# Shaping a helical minibinder for a DUF1828 protein

The chemical problem at this site is one of mixed character. Aromatic and other nonpolar side chains share the surface with acidic groups, basic groups and exposed backbone, so a binder has to cover the greasy parts without stranding polar groups that water would otherwise satisfy. The target is a DUF1828 domain-containing protein from Agrilactobacillus fermenti, possibly just one domain of it. Every structure and binding effect described here is a prediction, and nothing has been measured.

Target sequence: MKTVTNRRNSLGRLQHEYQKVDPQMFAFDVDTAICTLRSHQTIYLSLSGRRASLTDAGYTLSSFEYSMFDETQKQLLTEVLNQTGVEMDPDYEFHKDTQLDEIDQELENMAIVIRMVKQIQYHNDH

Starting binder, 84 residues: MNIEGLSEEEKGALKIYLLKEGRIIRKQMRPSHERISELVSMIERGLLSDEGVDKAEEEIEALMVELMPLRRAHAEIKVILDKL

The predicted pose of the binder on its target:
């Protein structure tokens, strides 16, 4: 019983490694490396009733950093958000609603956005 | 903060709490961030006189000082989350 319950509380077959934080929350360590820079970032999955949602918890991009993006960089971010369907809220948290059978794909969509942001940040810092 | 003695259940609960606190902090910072973004855009678009640029830069600096405690708290939460 307990062993079966633990296995059925998993998200099933996933390509991304994760940690169960709570019955309703999972943390994924996602590869966000760019060029020669190794980078990982935690993406959280929250379950609420039948709804599932991914978030970077607002730790990719600050409002100050975004204000320093030029118009081309802002357009690049807008385009990648449109291509992936990832949303950026007014507080620069990246998030997306997902279905349980699409978690791996939507984690990759989040990673694509985060890598674009990290590339812009790297360019602006150097 | 010493997290070494926390059970896995306690670590999970703390993670959830800290994520909520992070969102609250970001919401509190939003009006100042929006004003900074507006001022930066005006400077970039060349909409201001030399005096206007000086005043805008002074306002940006004052807003960043005002935001400093919240930005520190937000960063401290990230440090703790990374250890959990």
């Amino acid at each position: 019983m307990k062993t079966v319950t633990n296995r059925r509380n998993s998200l099933g077959r996933l390509q991304h490694e994760y940690q169960k934080v709570d019955p309703q929350m999972f943390a994924f360590d996602v590869d966000t490396a760019i060029c020669t820079l190794r980078s990982h970032q935690t993406i959280y999955l929250s379950l609420s009733g039948r709804r599932a949602s991914l978030t970077d918890a607002g730790y990719t991009l600050s409002s100050f950093e975004y204000s320093m993006f030029d118009e081309t960089q802002k357009q690049l971010l807008t385009e990648v958000l449109n291509q992936t369907g990832v949303e950026m809220d007014p507080d620069y948290e990246f998030h997306k609603d997902t279905q349980l059978d699409e978690i791996d794909q939507e984690l990759e969509n989040m990673a694509i956005v985060i890598r674009m942001v990290k590339q812009i940040q790297y360019h602006n810092d150097h | 903060m010493n997290i070494e003695g926390l059970s896995e259940e306690e670590k999970g609960a703390l993670k959830i709490y800290l994520l909520k606190e992070g969102r609250i902090i970001r919401k509190q910072m939003r009006p100042s961030h929006e004003r900074i973004s507006e001022l930066v855009s005006m400077i970039e678009r060349g909409l201001l006189s030399d005096e206007g640029v000086d005043k805008a830069e002074e306002e940006i600096e004052a807003l960043m000082v005002e935001l400093m405690p919240l930005r520190r708290a937000h960063a401290e939460i990230k440090v703790i989350l990374d250890k959990l």

Two binder helices meet the target. The first runs past the target's M25 and Y44 toward its acidic D91 and E93, while the second lies against the loop carrying target Y59. Each variant makes one substitution in the template, meaning the best binder so far, and is compared with it.

## The first helix at the target's strands

K15I is favored by the calculation and becomes the template. The binder's lysine hydrogen-bonds to target Q19 and rests against target V21 and Y44. Isoleucine gives up the hydrogen bond but keeps both nonpolar neighbors, although binder R30 and L81 lose their packing against target P90 and Y59, respectively. A plausible reading is that the lysine serves mainly through its hydrocarbon stem, and isoleucine offers similar surface with no charge to pull out of water.

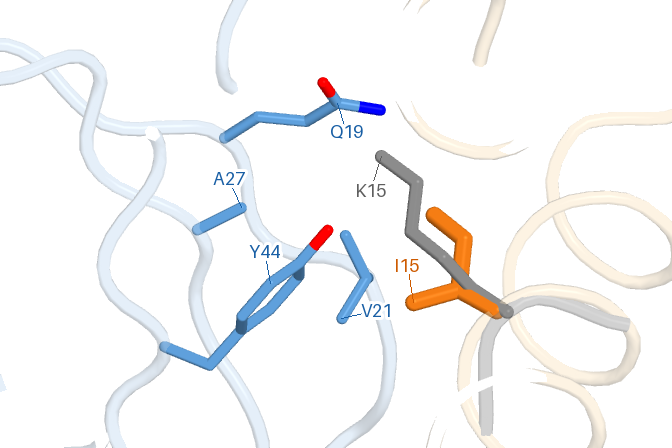
K15I beside target Q19, V21, A27 and Y44, with the old side chain in gray, the new one in orange and target residues in blue. Only one of the repeated predictions is pictured each time, with dashes for its possible hydrogen bonds; the description keeps to bonds found in a majority of the models.

## The acidic patch

R30K is disfavored, so the arginine stays. In the template it forms a salt bridge with target D91. Lysine instead lies against target P90 and hydrogen-bonds to its backbone, while binder H33 gains a hydrogen bond to target S63. These additions apparently do not repay the lost bridge. Both residues are positive, but arginine's longer reach and broad guanidinium group may fit this carboxylate better.

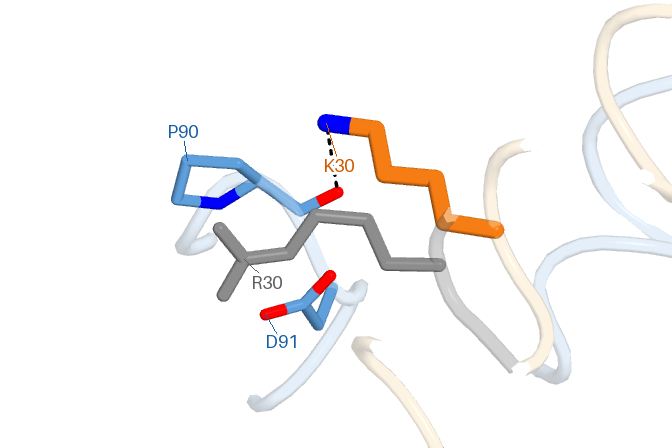
R30K with target P90 and D91.

The calculation also disfavors R26V. Binder R26 does several jobs: it hydrogen-bonds to the backbone of target A57, packs against target G58 and D91, and pairs with target E93. Valine retains only the contact with D91. Other contacts rearrange too, and binder H74 loses its backbone hydrogen bond to target Y59. A short hydrocarbon cannot replace either of the arginine's polar interactions.

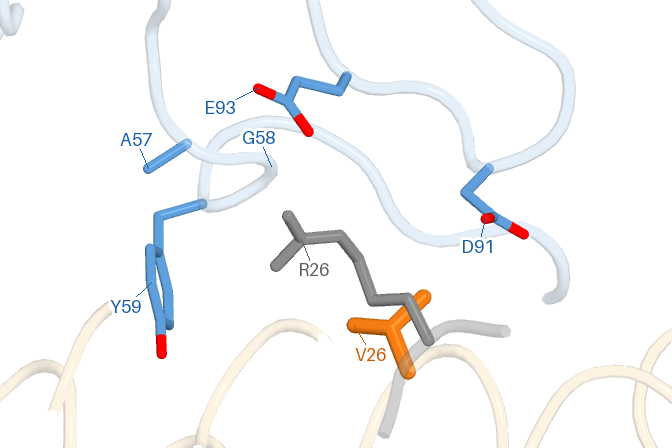
R26V among target A57, G58, Y59, D91 and E93.

R26N, a polar choice at the same position, is likewise disfavored, and R26 is kept. Asparagine also touches only target D91, and regained packing at binder R30 and L81 does not rescue it. Taken together, the two replacements suggest that polarity alone is insufficient: the position seems to need the length and charge to reach both the A57 backbone and E93.

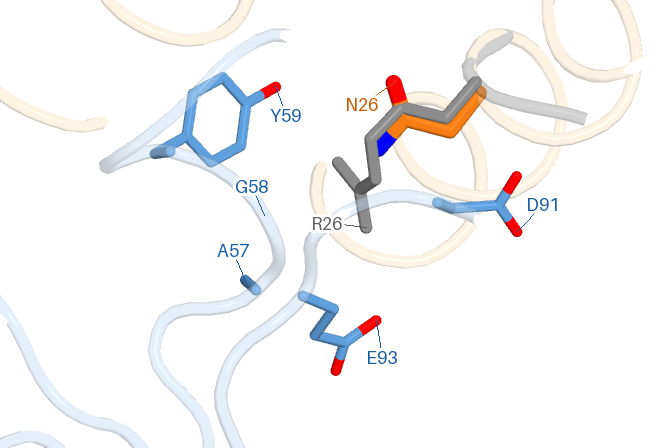
R26N among target A57, G58, Y59, D91 and E93.

## Facing the target's helical edge

R71I comes out favored and joins K15I in the template. The binder's arginine only grazes target F64, and isoleucine has no lasting target contact. The binder shifts, however. Its I15 moves from target V21 to M25, its I16 moves from target D22 to P23, and its L81 picks up target Y44, while its L19 leaves target M25. The benefit may come from this reseating, since no direct contact at position 71 explains it.

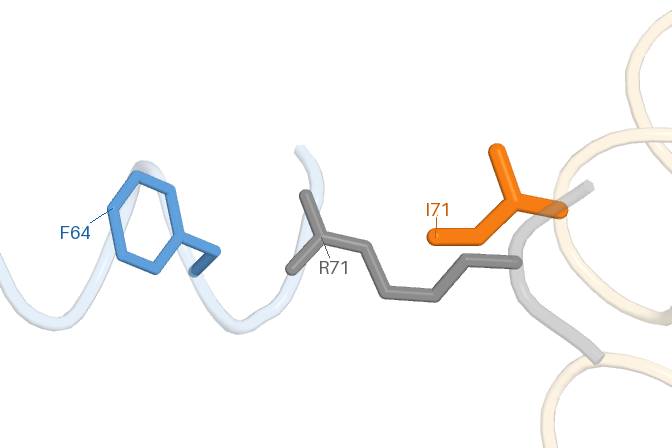
R71I near target F64.

Shortening a binder acid with E44D is disfavored, and the glutamate remains. Neither side chain holds a steady contact with the target, yet the pose moves, separating binder I16 from target P23 and binder R26 from target G58. Aspartate is a poorer helix former than glutamate, so an effect through the binder's own structure is possible.

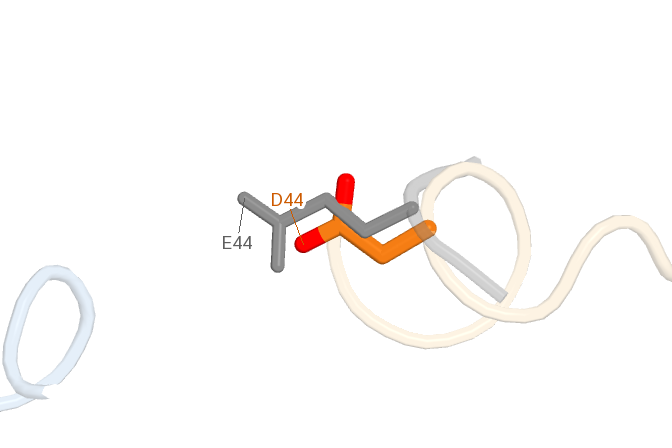
E44D, with the old binder laid onto the new pose and no target residue close enough to draw.

With E44Q the calculation shows no clear preference, and the template is unchanged. Glutamine brushes target M68, and binder R26 again loses its contact with target G58, so that loss alone is unlikely to explain the aspartate result. Glutamine keeps the length of glutamate while removing its charge, which suggests that length or helix preference matters more here than charge.

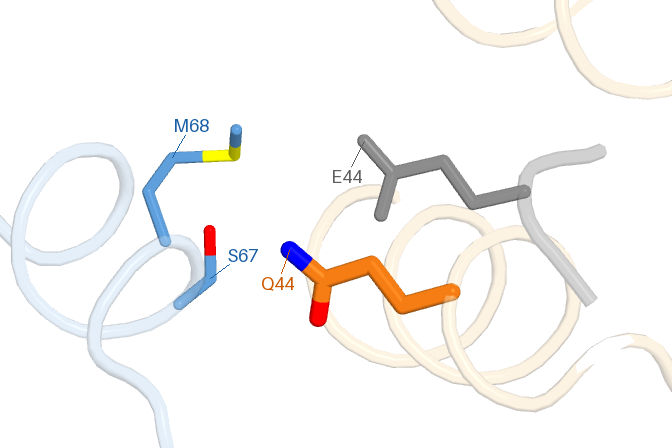
E44Q near target S67 and M68.

## Along the first helix

L19P is strongly disfavored and is discarded. The binder's leucine sits against target Y44 and A57; with proline, the calculation finds no reliable placement for the binder, so there are no new contacts to interpret. Proline lacks the backbone NH needed for helical hydrogen bonding and offers less nonpolar reach. Helix distortion and lost packing could both contribute, and this variant cannot separate them.

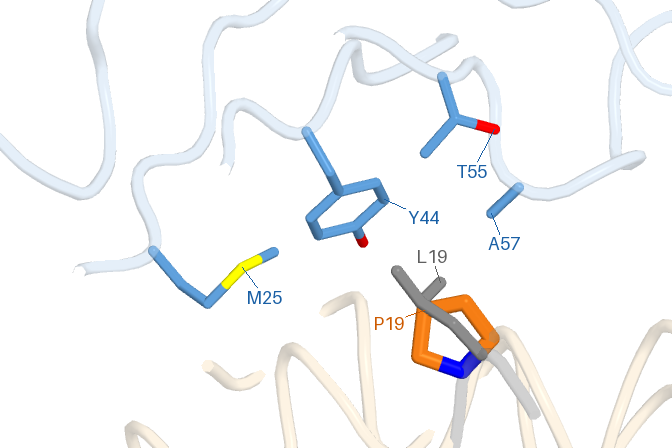
L19P, with the variant laid onto the template's pose beside target M25, Y44, T55 and A57.

The charge reversal K27D is also heavily disfavored, leaving the lysine in place. Old and new side chains both make only glancing contact with target D91, so the contacts say little. Electrostatics offers a likely reason: charges act without touching, and this substitution puts a carboxylate near an acidic part of the target.

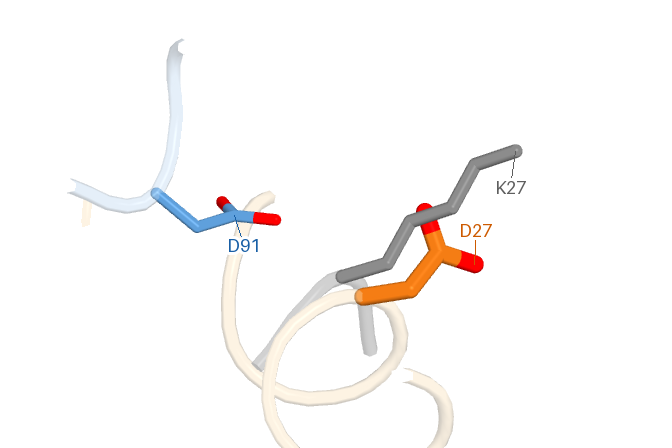
K27D near target D91.

The calculation favors H33N, which is carried forward alongside K15I/R71I. Histidine and asparagine both lie against target S63, and the only other contact change is that binder I16 leaves target P23. A compact amide may sit more comfortably than a ring beside a small polar serine, but the contacts do not reveal the source of the gain.

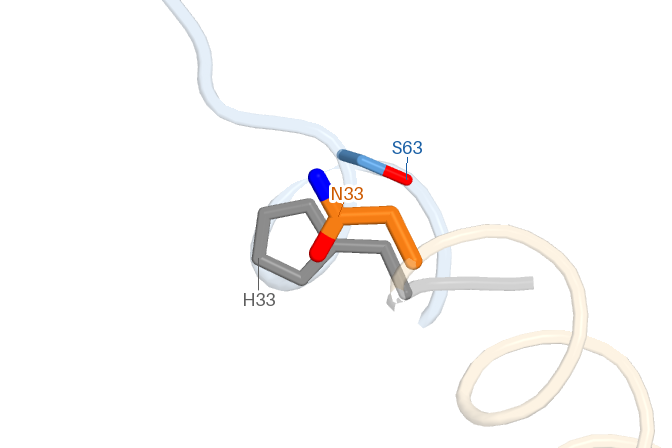
H33N beside target S63.

## Around the target's Y59 and M25

I77S is disfavored, so the isoleucine is retained. Either residue only skims target Y59, but with serine the binder shifts and its L81 comes to rest on that tyrosine. Isoleucine may help support the binder's helices in their arrangement, a role that a small polar residue would fill poorly. The direct contacts leave this unresolved.

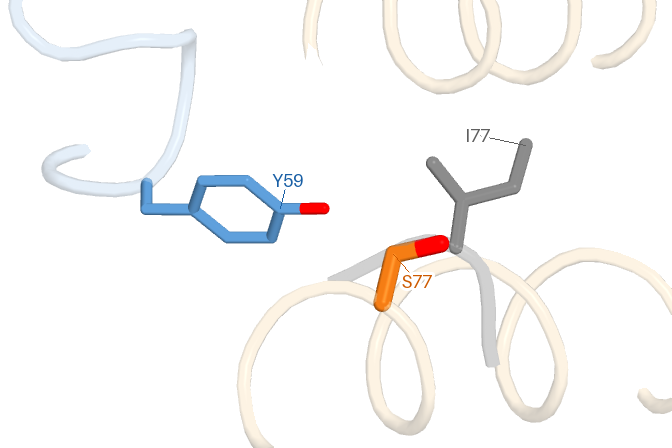
I77S near target Y59.

I16S is neither favored nor disfavored, and the template keeps I16. Serine preserves the isoleucine's contact with target M25 despite being smaller and polar. The same chemical exchange thus has different consequences at positions 16 and 77. A residue can touch the target without its bulk adding much to predicted binding.

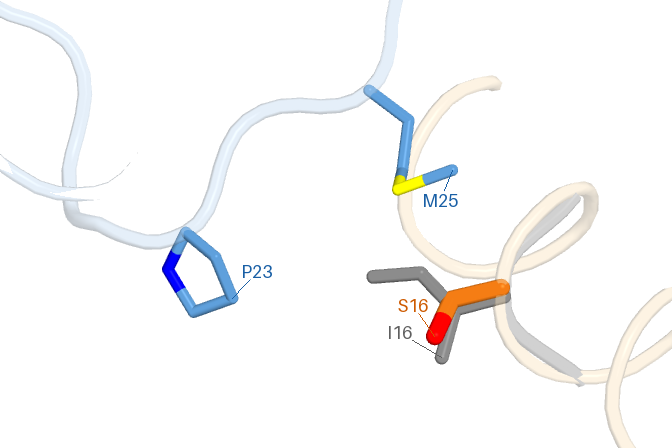
I16S beside target P23 and M25.

H74T is strongly disfavored by the calculation and is not adopted. The binder's histidine packs against target Y59 and makes a backbone hydrogen bond with it, whereas threonine scarcely reaches it. The pose changes: binder R26 loses its salt bridge to target E93 and moves against Y59, and the nonpolar contacts of the first helix reshuffle. The histidine probably helps set the alignment of the whole binder, which a short, branched side chain fails to maintain.

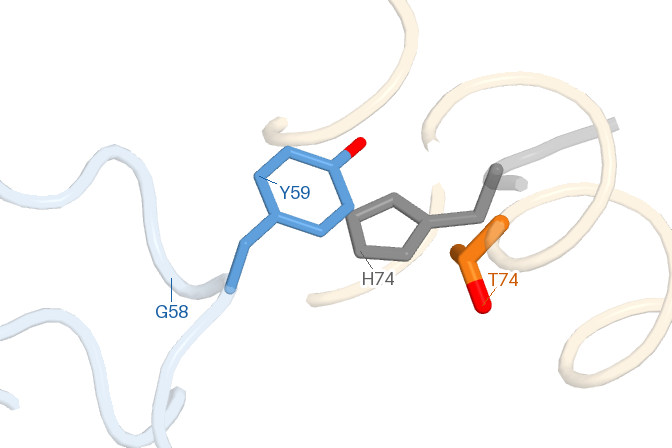
H74T beside target G58 and Y59.

## Acidic residues of the second helix

E61D leaves the prediction essentially unchanged, and E61 stays. Neither acid has a persistent target contact, and the rest of the interface is undisturbed. The same shortening is disfavored at binder position 44, so even away from the target, tolerance depends on the position.

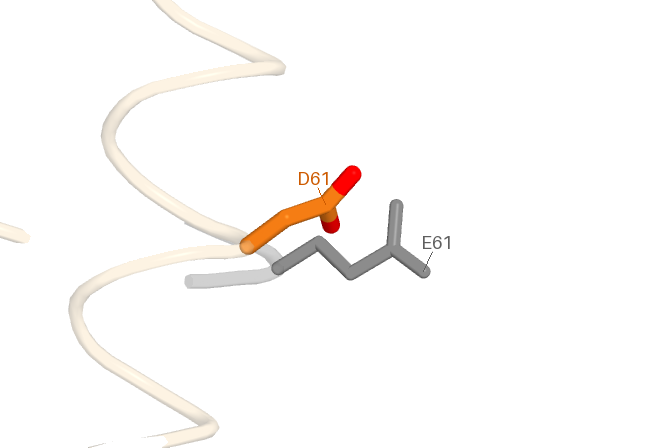
E61D, with no target residue close enough to draw.

D82H is sharply disfavored, so the aspartate is kept. In the template it hydrogen-bonds to target H40, while histidine finds no stable partner. The binder moves, losing the backbone hydrogen bond between its H74 and target Y59, along with the contacts of its I15 with target M25 and its L19 with target A57. New packing along the first helix does not compensate. The aspartate may pin this end of the second helix.

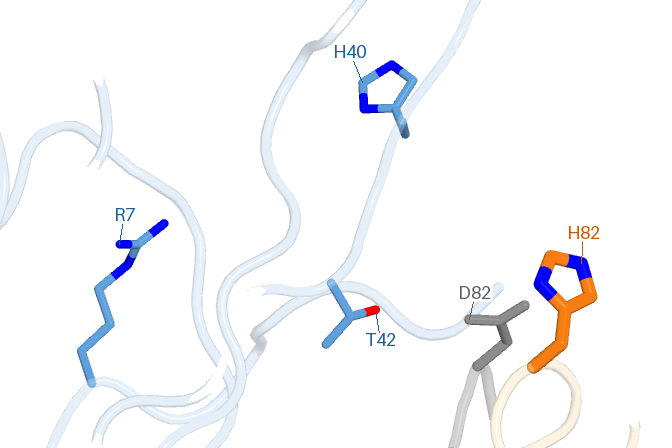
D82H near target R7, H40 and T42.

The calculation strongly disfavors D82K as well, and the template stands. Lysine also loses the hydrogen bond to target H40, this time without other contacts changing. Its positive charge may be unwelcome near target R7 and R8. What both replacements share, though, is removal of the carboxylate and its hydrogen bond, which is the simplest explanation for the pair.

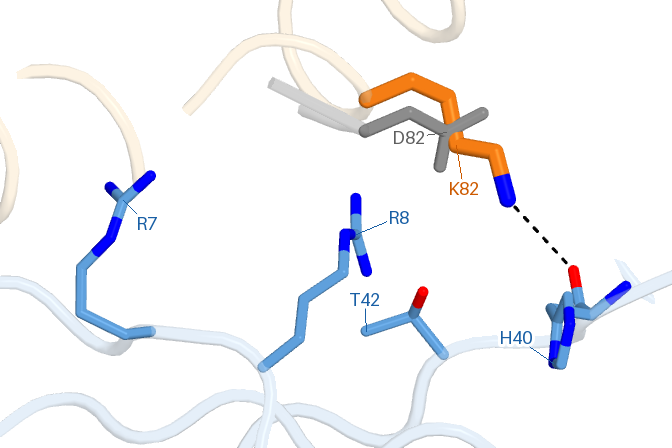
D82K near target R7, R8, H40 and T42.

## The assembled interface

The best design overall carries K15I/H33N/R71I. The calculation favors it by a wide margin over the starting binder and models its interface with confidence.

Final binder: MNIEGLSEEEKGALIIYLLKEGRIIRKQMRPSNERISELVSMIERGLLSDEGVDKAEEEIEALMVELMPLIRAHAEIKVILDKL

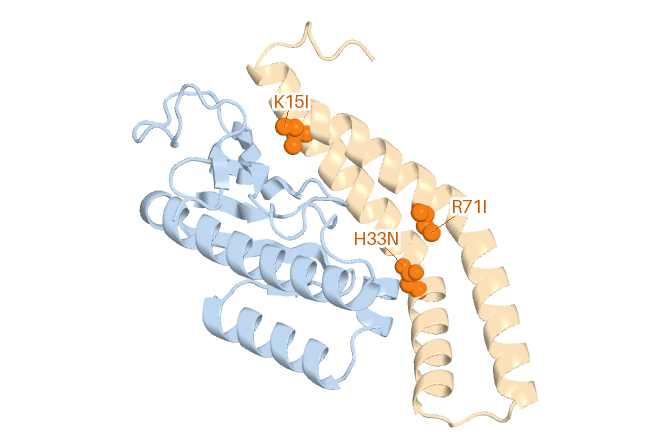
The final complex, with the target in pale blue, the binder in pale orange and the side chains that differ from the start as orange spheres.

On the first helix, the predictions favor nonpolar side chains at binder positions 15 and 19, where isoleucine and leucine cover target M25, Y44 and A57. They favor positive charge toward the acidic patch: arginine at 26 for target E93 and the A57 backbone, arginine at 30 for target D91, and lysine over aspartate at 27. Asparagine is preferred to histidine at 33, beside target S63.

On the second helix, they favor histidine at 74 against target Y59 and aspartate at 82 for target H40. Isoleucine is preferred at 71 and 77, probably for indirect reasons. Binder E8, R23, K78 and L81 also contact target R8, E93, Y59 and Y44, respectively, in the final model, but no variant tests them. Positions 16 and 61 tolerate the substitutions tried, and 44 accepts glutamine but not aspartate.

Above all, the predictions argue against proline at binder position 19, negative charge at 27, short side chains at 26 or 74, and loss of the carboxylate at 82.